# A nanobody against the loops and strands of an Aliagarivorans cupin

The site on this cupin domain-containing protein from Aliagarivorans posed a mixed chemical problem. A loop rich in proline and alanine offered mostly small nonpolar side chains and exposed backbone, while nearby hydrophobic strand residues lay among serines and carboxylates, which are costly to strip of water. A nanobody had to accommodate both kinds of surface.

All structures and effects on binding were computed, and none was measured.

Target sequence: MVKHILMRTTEQGSELLEQAVPKSEPIALPQANAEPAPLTGWSSRMVEDMGLSMLKLTITEDAAEFPIHSSDEPWLAYVVCGQGTLYSGSHQQDKGTGIEYQAGDYISFEANTPHGWLNRANYSEILFVKKSK

Starting nanobody: QVQLQESGGGLVQAGGSLRLSCAASERIGSNVYVGWFRQAPGREREFLAQIFIGLSATYYAESVKDRTTISRDNAKNTVYLEMNNLNADDTGIYFCAAYRYPDADSGELTLYWGQGTQVTVSS

Folding the sequences together gives this model.
């Protein structure tokens, strides 16, 4: 079980607390005329604390391409393991330049920057961080 | 159990814009998706836009992405849909839905629909 360990400051020094982090969940994508379906091979897990949000994206070998999407918030990402191609572009049928990423790479996303992903590893993990609202 | 209520529908002139609200009865969890859909008379329900609350990650149907914006206000537990340059084909009942896959092994979708709000575009 993944834990969230909290170190809290007290007048006497410090306090240790812990809580469970929920299991990773499949990423949902809508279909044109049907209920949303899971995007094969993509799941995420999020923790929020101290004014920050951290998301771990987990990608398996059979992962489908993650189509072009964006966030209205900026994100900083770190590739924990794995590799793939990060696409730029305004929409799926007009994808722009792709760039390879690998373990150890950092990726910055400005707000409202369209992008998509193609995994090229048996297993990948990417950690994302943003300010919480 | 979360309940969703759409508002902001009504009569709109062609070329105009709409702004719909989807108010949730309680805080929407960060692992939840909220989507906007619509249904014209005699047609299947059609996806328009989705937001993943925790990431504020947005995804749009290609047919409407150039004139549509989905957004959220976490303080109000509300998700919005704005759509510009409306035409008669945009007439229909607009629904919001909240969903997630809490158990990947079962493949079971937890999905809640709002009641819908009518949008009518006239010339």
């Amino acid at each position: 079980m993944v834990k969230h360990i909290l170190m809290r400051t007290t007048e006497q020094g410090s306090e240790l607390l812990e809580q469970a982090v929920p299991k990773s969940e499949p990423i949902a994508l809508p279909q044109a005329n049907a209920e949303p379906a899971p995007l094969t091979g993509w799941s995420s897990r999020m923790v929020e604390d101290m004014g920050l949000s951290m998301l771990k994206l987990t990608i398996t070998e059979d992962a489908a391409e993650f189509p072009i999407h964006s966030s209205d918030e900026p994100w900083l990402a770190y590739v924990v393991c794995g590799q793939g191609t990060l696409y730029s572009g305004s929409h799926q049928q007009d994808k722009g330049t792709g760039i390879e990423y690998q373990a150890g790479d950092y990726i910055s996303f400005e707000a409202n920057t369209p992008h998509g992903w193609l995994n090229r590893a048996n297993y990948s993990e990417i950690l994302f961080v943003k300010k919480s609202k | 159990q979360v309940q969703l209520q759409e508002s902001g529908g009504g009569l709109v002139q062609a070329g105009g814009s709409l702004r719909l609200s989807c108010a949730a009865s309680e805080r929407i969890g960060s692992n939840v998706y909220v989507g906007w859909f619509r249904q014209a008379p005699g047609r299947e329900r059609e996806f328009l836009a989705q937001i993943f609350i925790g990431l504020s990650a947005t995804y749009y149907a290609e047919s409407v992405k150039d004139r549509t914006t989905i957004s959220r206000d976490n303080a109000k537990n509300t998700v919005y849909l704005e759509m510009n340059n409306l035409n008669a084909d945009d007439t229909g009942i607009y629904f919001c839905a909240a969903y997630r896959y809490p158990d990947a092994d079962s493949g079971e979708l937890t999905l809640y629909w709002g009641q819908g709000t009518q949008v009518t575009v006239s010339s």

Residues were numbered sequentially along each chain, without an antibody numbering scheme. Each mutant was built from the incumbent, the best design up to that point, and compared with it.

## CDR2 and the target's polar edge

The first mutant combined Q to R at position 50 with T to K at position 58, both in CDR2. Q50 had hydrogen-bonded to the backbone of target A28 and rested on P30, while T58 had bonded to target S70, partly backbone to backbone. The mutant scored far below the incumbent and could not be placed reliably on the target. Long cations may have fitted poorly where shorter neutral groups had made hydrogen bonds, but neither mutation was tested alone.

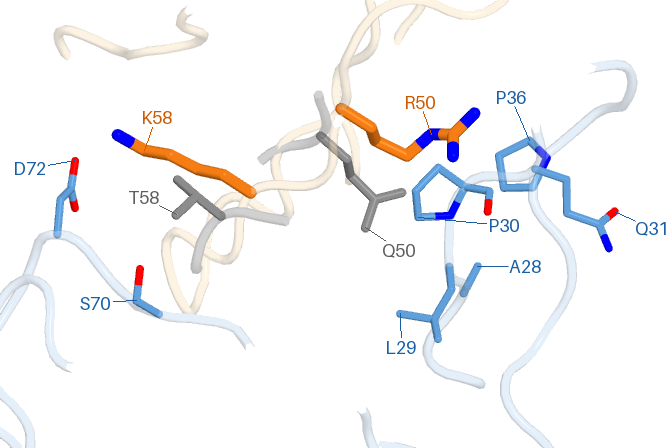
Q to R at position 50 and T to K at position 58 near target A28, P30 and S70, with old side chains gray, new ones orange and target residues blue. Here and below, any dashes link polar atoms that lie close in one sampled model; only those that persist from model to model count as bonds in the text.

Next came T to Y at position 58, replacing the same partner of target S70. Predicted affinity was higher, and this mutant became the incumbent. Y58 kept the backbone pairing, lay across target S70, S71 and D72, and hydrogen-bonded to N112. The ring probably helped by covering more surface while carrying a hydroxyl to a more distant partner.

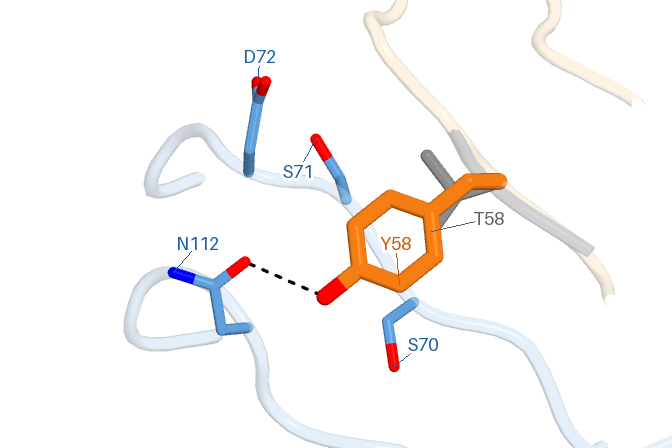
T to Y at position 58, with target S70, S71, D72 and N112.

G to S at position 54 was then combined with two CDR3 mutations, Y to Q at position 101 and D to E at position 103. G54 had only grazed target M46 and K130, and D103 target P26. Y101 had lain against target P26, A28, A37 and P38 and bonded to the P36 backbone. The mutant was predicted to bind far worse, with no dependable bound model. Loss of the ring among the prolines was a plausible cause, although it was not isolated.

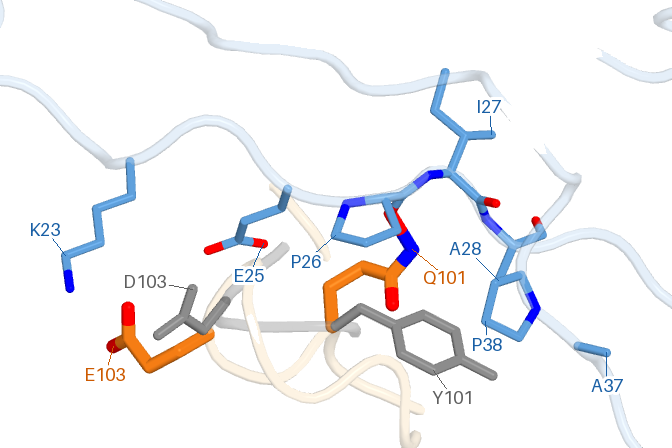
Y to Q at position 101 and D to E at position 103, near target P26, A28, A37 and P38.

Another mutant paired S to G at position 56 with Y to I at position 58. S56 had hydrogen-bonded to target S71 and D72 and touched E73; Y58 had covered target S70 through D72 and reached N112. The pair scored about level with the incumbent and was not kept. Both positions retained only their backbone pairings, but binder F47 gained a backbone bond to target A32, and binder R72 a salt bridge to target D72. These gains may have offset the losses.

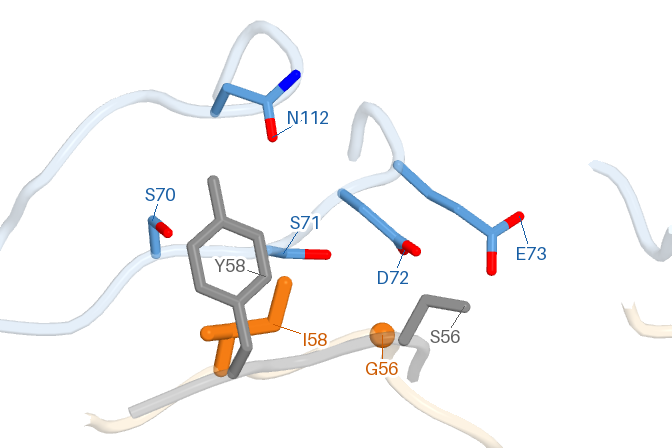
S to G at position 56 and Y to I at position 58, beside target S70 through E73 and N112.

## CDR3, CDR1 and the proline-rich loop

In CDR3, Y to L at position 99 replaced a ring that had sat against target A28 and P36. This mutation was predicted to weaken binding greatly, and no trustworthy complex emerged. Hydrophobicity alone seemed insufficient, perhaps because leucine lacked the flat face that tyrosine could offer a proline.

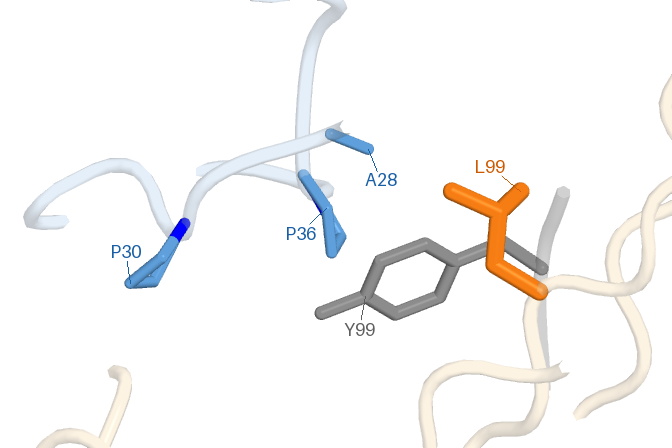
Y to L at position 99, with target A28, P30 and P36.

A triple mutant carried G to P at position 54, Y to D at position 99 and L to F at position 111. Y99 had contacted target A28 and P36, whereas G54 had merely brushed target M46 and K130, and L111 target E35 and P36. It scored far below the incumbent, and its placement was uncertain. A carboxylate against a nonpolar patch could have explained this, though proline might also have strained CDR2.

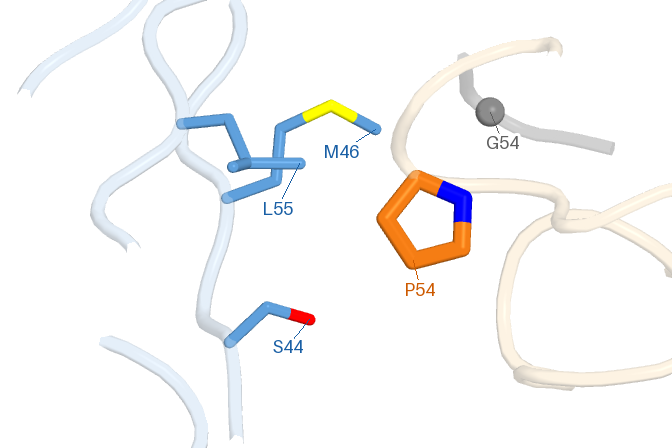
G to P at position 54, near target S44, M46 and L55.

In CDR1, S to H at position 30 enlarged a residue in marginal contact with target M46 and E48. Predicted affinity was essentially unchanged, so the incumbent stayed. H30 settled against target M46, but this added contact apparently brought little net benefit.

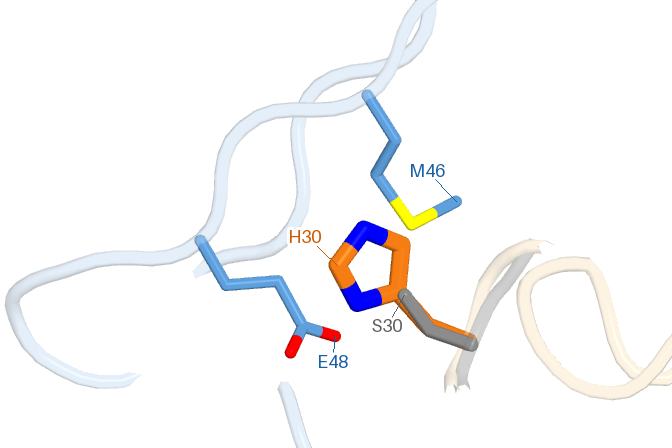
S to H at position 30, beside target M46 and E48.

D to S at position 103 removed a CDR3 charge that had only skimmed target P26. The mutant scored on a par with the incumbent and was set aside. Serine touched P26 just as lightly, suggesting that the carboxylate had mattered little.

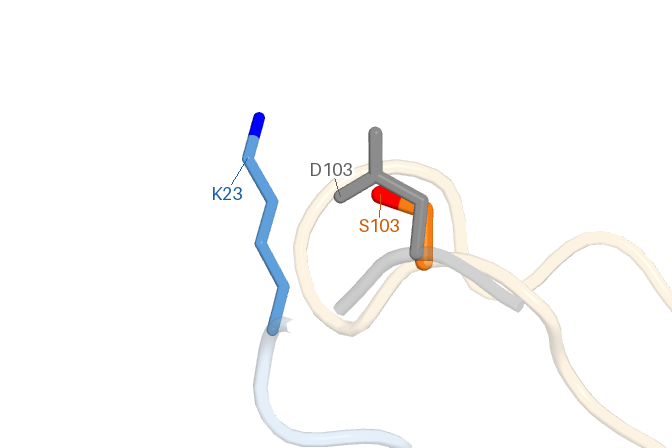
D to S at position 103, with target K23.

Y to R at position 99 was paired with L to F at position 111. The tyrosine had leaned on target A28 and P36, and the leucine had lain at the fringe of E35 and P36. Predicted affinity was far lower, and no contacts could be assigned with confidence. A flexible cation was probably a poor substitute for the ring, although F111 could have contributed.

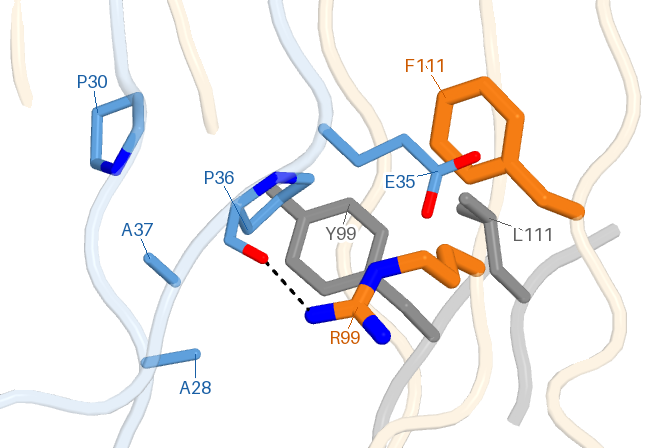
Y to R at position 99 and L to F at position 111, near target A28, E35 and P36.

Y to L at position 33 altered a CDR1 residue that had covered target I27 and A28 and hydrogen-bonded to the A28 backbone. The mutant was predicted to bind worse. L33 kept only the packing against A28; elsewhere, binder Y59 lost target L29 and binder R72 approached the like charge of target K130. Leucine's shorter reach and inability to hydrogen-bond through its side chain likely accounted for the decline.

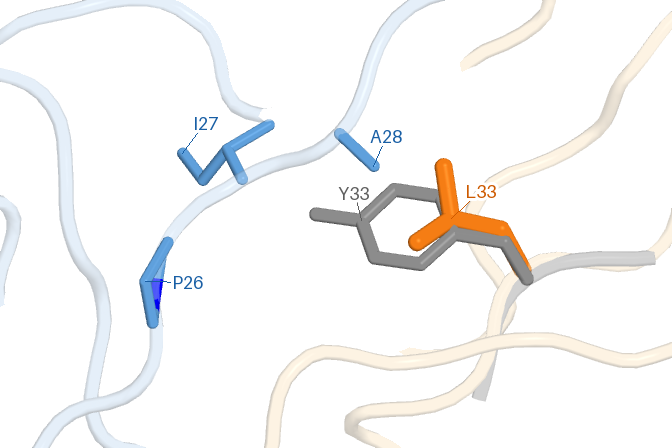
Y to L at position 33, with target P26, I27 and A28.

P to F at position 102 and D to G at position 103 changed neighbouring CDR3 residues that had scarcely met target E25 and P26, respectively. The mutant scored above the incumbent, and both mutations were carried forward. Neither new residue held a lasting target contact. Binder E62 gained packing against target Q92, and binder K65 a bond to the target S90 backbone, while binder N31 lost target E25 and Y101 lost its bond to target P36. These contacts did not clearly explain the gain; a change in loop conformation was one possibility.

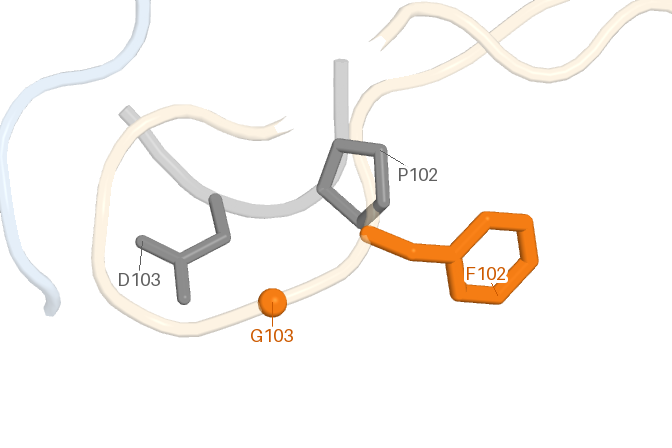
P to F at position 102 and D to G at position 103, with the old binder laid onto the new pose and no target residue close enough to draw.

## Across the CDR2 and CDR3 surfaces

Y to Q at position 58 came with A to S at position 104. Y58 had spanned target S70 through D72 and bonded to N112, and A104 had lightly touched target K23. Predicted affinity was lower than the new incumbent's. Q58 kept only the backbone pairing with target S70, and S104 grazed target S24. The lost tyrosine contacts seemed the likelier cause.

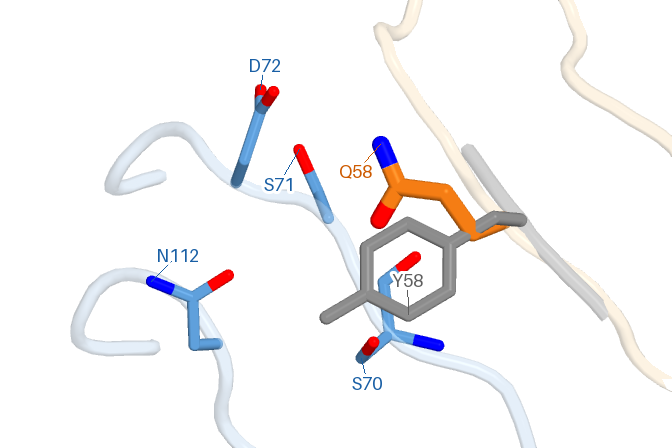
Y to Q at position 58, beside target S70, S71, D72 and N112.

The next mutant joined Y to I at position 58, Y to F at position 101 and L to M at position 111. On the target, Y58 had engaged S70 through D72 and N112, Y101 had met E25, P26, A28 and P38, and L111 had touched P36. The combination was predicted to weaken binding. F101 remained against the proline-rich loop and M111 reached target E35 and P36, but I58 held only the S70 backbone bond and contact with D72. Binder E62 also lost target Q92, and binder F37 lost target P36. Such losses apparently outweighed new CDR1 contacts, including a salt bridge from R27 to target E48.

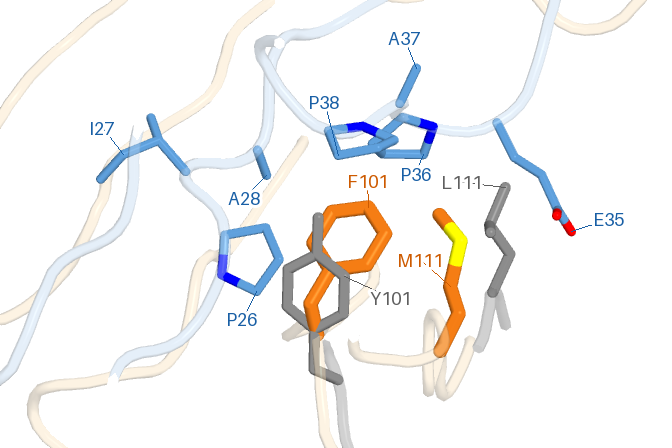
Y to F at position 101 and L to M at position 111, near target P26, A28, E35, P36 and P38.

Y to T at position 58 restored the starting residue in place of the ring that had covered target S70 through D72 and reached N112. This mutant scored far below the incumbent. Threonine again bonded only to target S70. As an isolated change, it supported the inference that tyrosine's wider reach mattered beyond the shared backbone pairing.

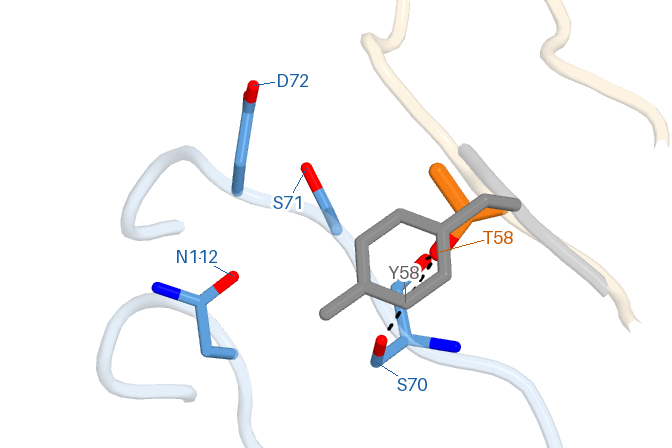
Y to T at position 58, with target S70, S71, D72 and N112.

Y to R at position 99 was then tried alone, at the contact with target A28 and P36. It was predicted to bind far worse and yielded no credible bound arrangement. Arginine was thus damaging without F111, consistent with a patch that preferred an aromatic ring to either a charge or an aliphatic group.

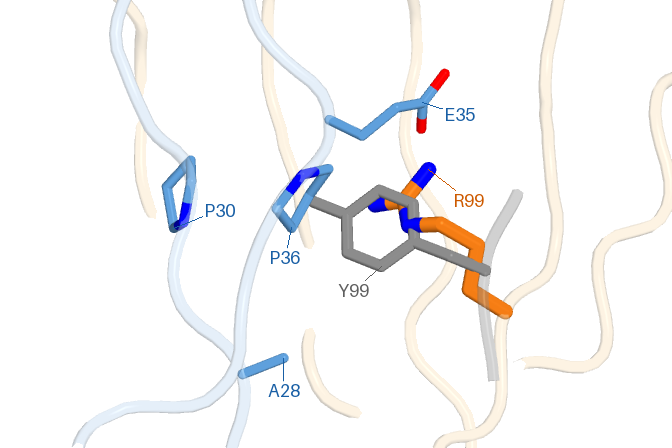
Y to R at position 99, near target A28, P30, E35 and P36.

Y to M at position 58, Y to H at position 59 and Y to R at position 99 were made together. These tyrosines had contacted, in turn, target S70 through D72 and N112; L29, P67 and H69; and A28 and P36. Predicted affinity was far lower, and the binding geometry was unresolved. R99 alone had produced such a drop, so the effect of the CDR2 mutations could not be read.

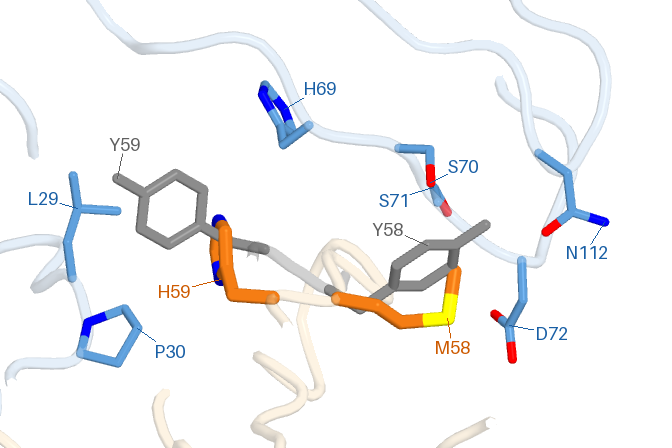
Y to M at position 58 and Y to H at position 59, with target L29, H69, S70 and N112.

## The CDR2 tip and the hydrophobic strand residues

L to I at position 55 was combined with S to G at position 56 and L to I at position 111. Binder L55 had nestled against target M46, L55 and W75, with a backbone bond to S71. S56 had bonded to target S71, D72 and E73, and L111 had touched target P36. The set was predicted to strengthen binding and became the incumbent. Both isoleucines preserved the leucines' contacts, while G56 kept only the backbone pairing with target D72. Binder Q50 gained contact with target L29, and binder R72 formed a salt bridge to target D72. That bridge had also accompanied G56 earlier, so removing the serine may have freed the carboxylate, but no single mutation could be credited.

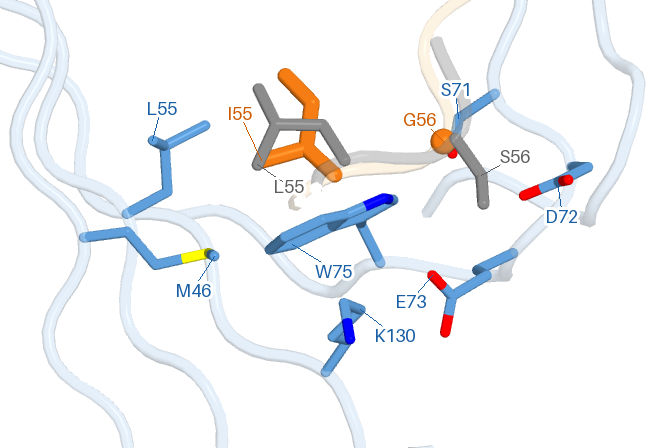
L to I at position 55 and S to G at position 56, among target M46, L55, D72 and W75.

Y to H at position 33 was paired with I to F at position 55. Y33 had engaged target I27 and A28, and I55 target M46, L55, W75 and S71. The mutant scored below the incumbent. H33 preserved the tyrosine's contacts, including the hydrogen bond, while F55 left target M46 and reached L57 and F128. Binder N31 and R100 gained target E25, but binder Q50, Y59 and E62 lost contacts with target L29, H69 and Q92, respectively. The bulkier F55 may have shifted the nanobody, though a cost from H33 could not be excluded.

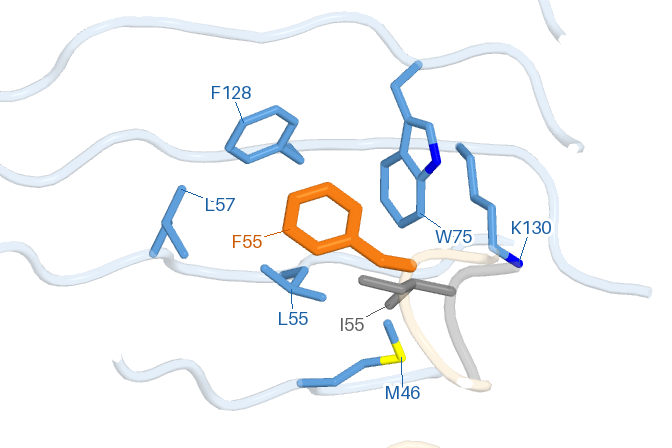
I to F at position 55, with target M46, L55, L57, W75 and F128.

## The whole interface

The best design carried T to Y at position 58, P to F at position 102, D to G at position 103, S to G at position 56, and L to I at positions 55 and 111. It scored far above the starting nanobody, and its interface was modelled with confidence.

Final sequence: QVQLQESGGGLVQAGGSLRLSCAASERIGSNVYVGWFRQAPGREREFLAQIFIGIGAYYYAESVKDRTTISRDNAKNTVYLEMNNLNADDTGIYFCAAYRYFGADSGELTIYWGQGTQVTVSS

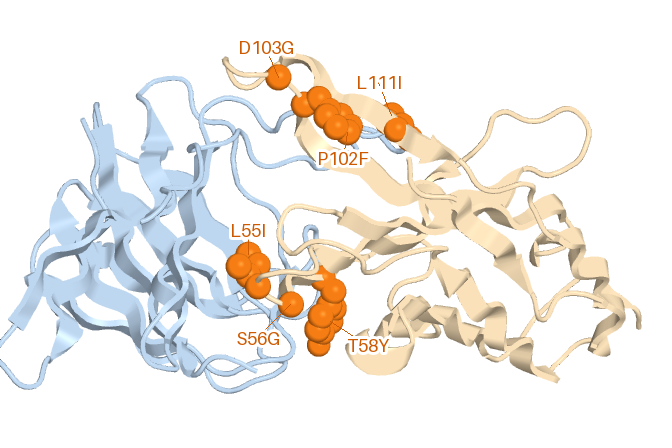
The final complex, with the target pale blue, the binder pale orange and side chains that differ from the start as orange spheres.

The predictions favored aromatic side chains along the target's proline-rich loop. Binder Y99, against target A28 and P36, tolerated none of the replacements tried. Position 33 appeared to suit a ring able to hydrogen-bond to the target A28 backbone, and position 101 a ring among the prolines, although that position was only varied in combinations. On the polar edge, tyrosine was favored at position 58, where it added packing and a bond to target N112 to the backbone pairing with S70.

Branched aliphatic residues suited position 55, against target M46, L55 and W75, and position 111, against target P36. G56, F102 and G103 were favored as parts of combinations, the latter two without steady target contact. The framework also took part, with binder R72 pairing with target D72 and E73, and binder E62, K65 and D66 meeting target S90 through Q92.

The predictions argued against charge or leucine at position 99, leucine at 33, threonine at 58, and paired cations at 50 and 58. Less certainly, they discouraged extra bulk at 55 and loss of the ring at 101. Overall, they favored flat rings on the target's small nonpolar residues, with hydrogen bonds to its exposed backbone preserved.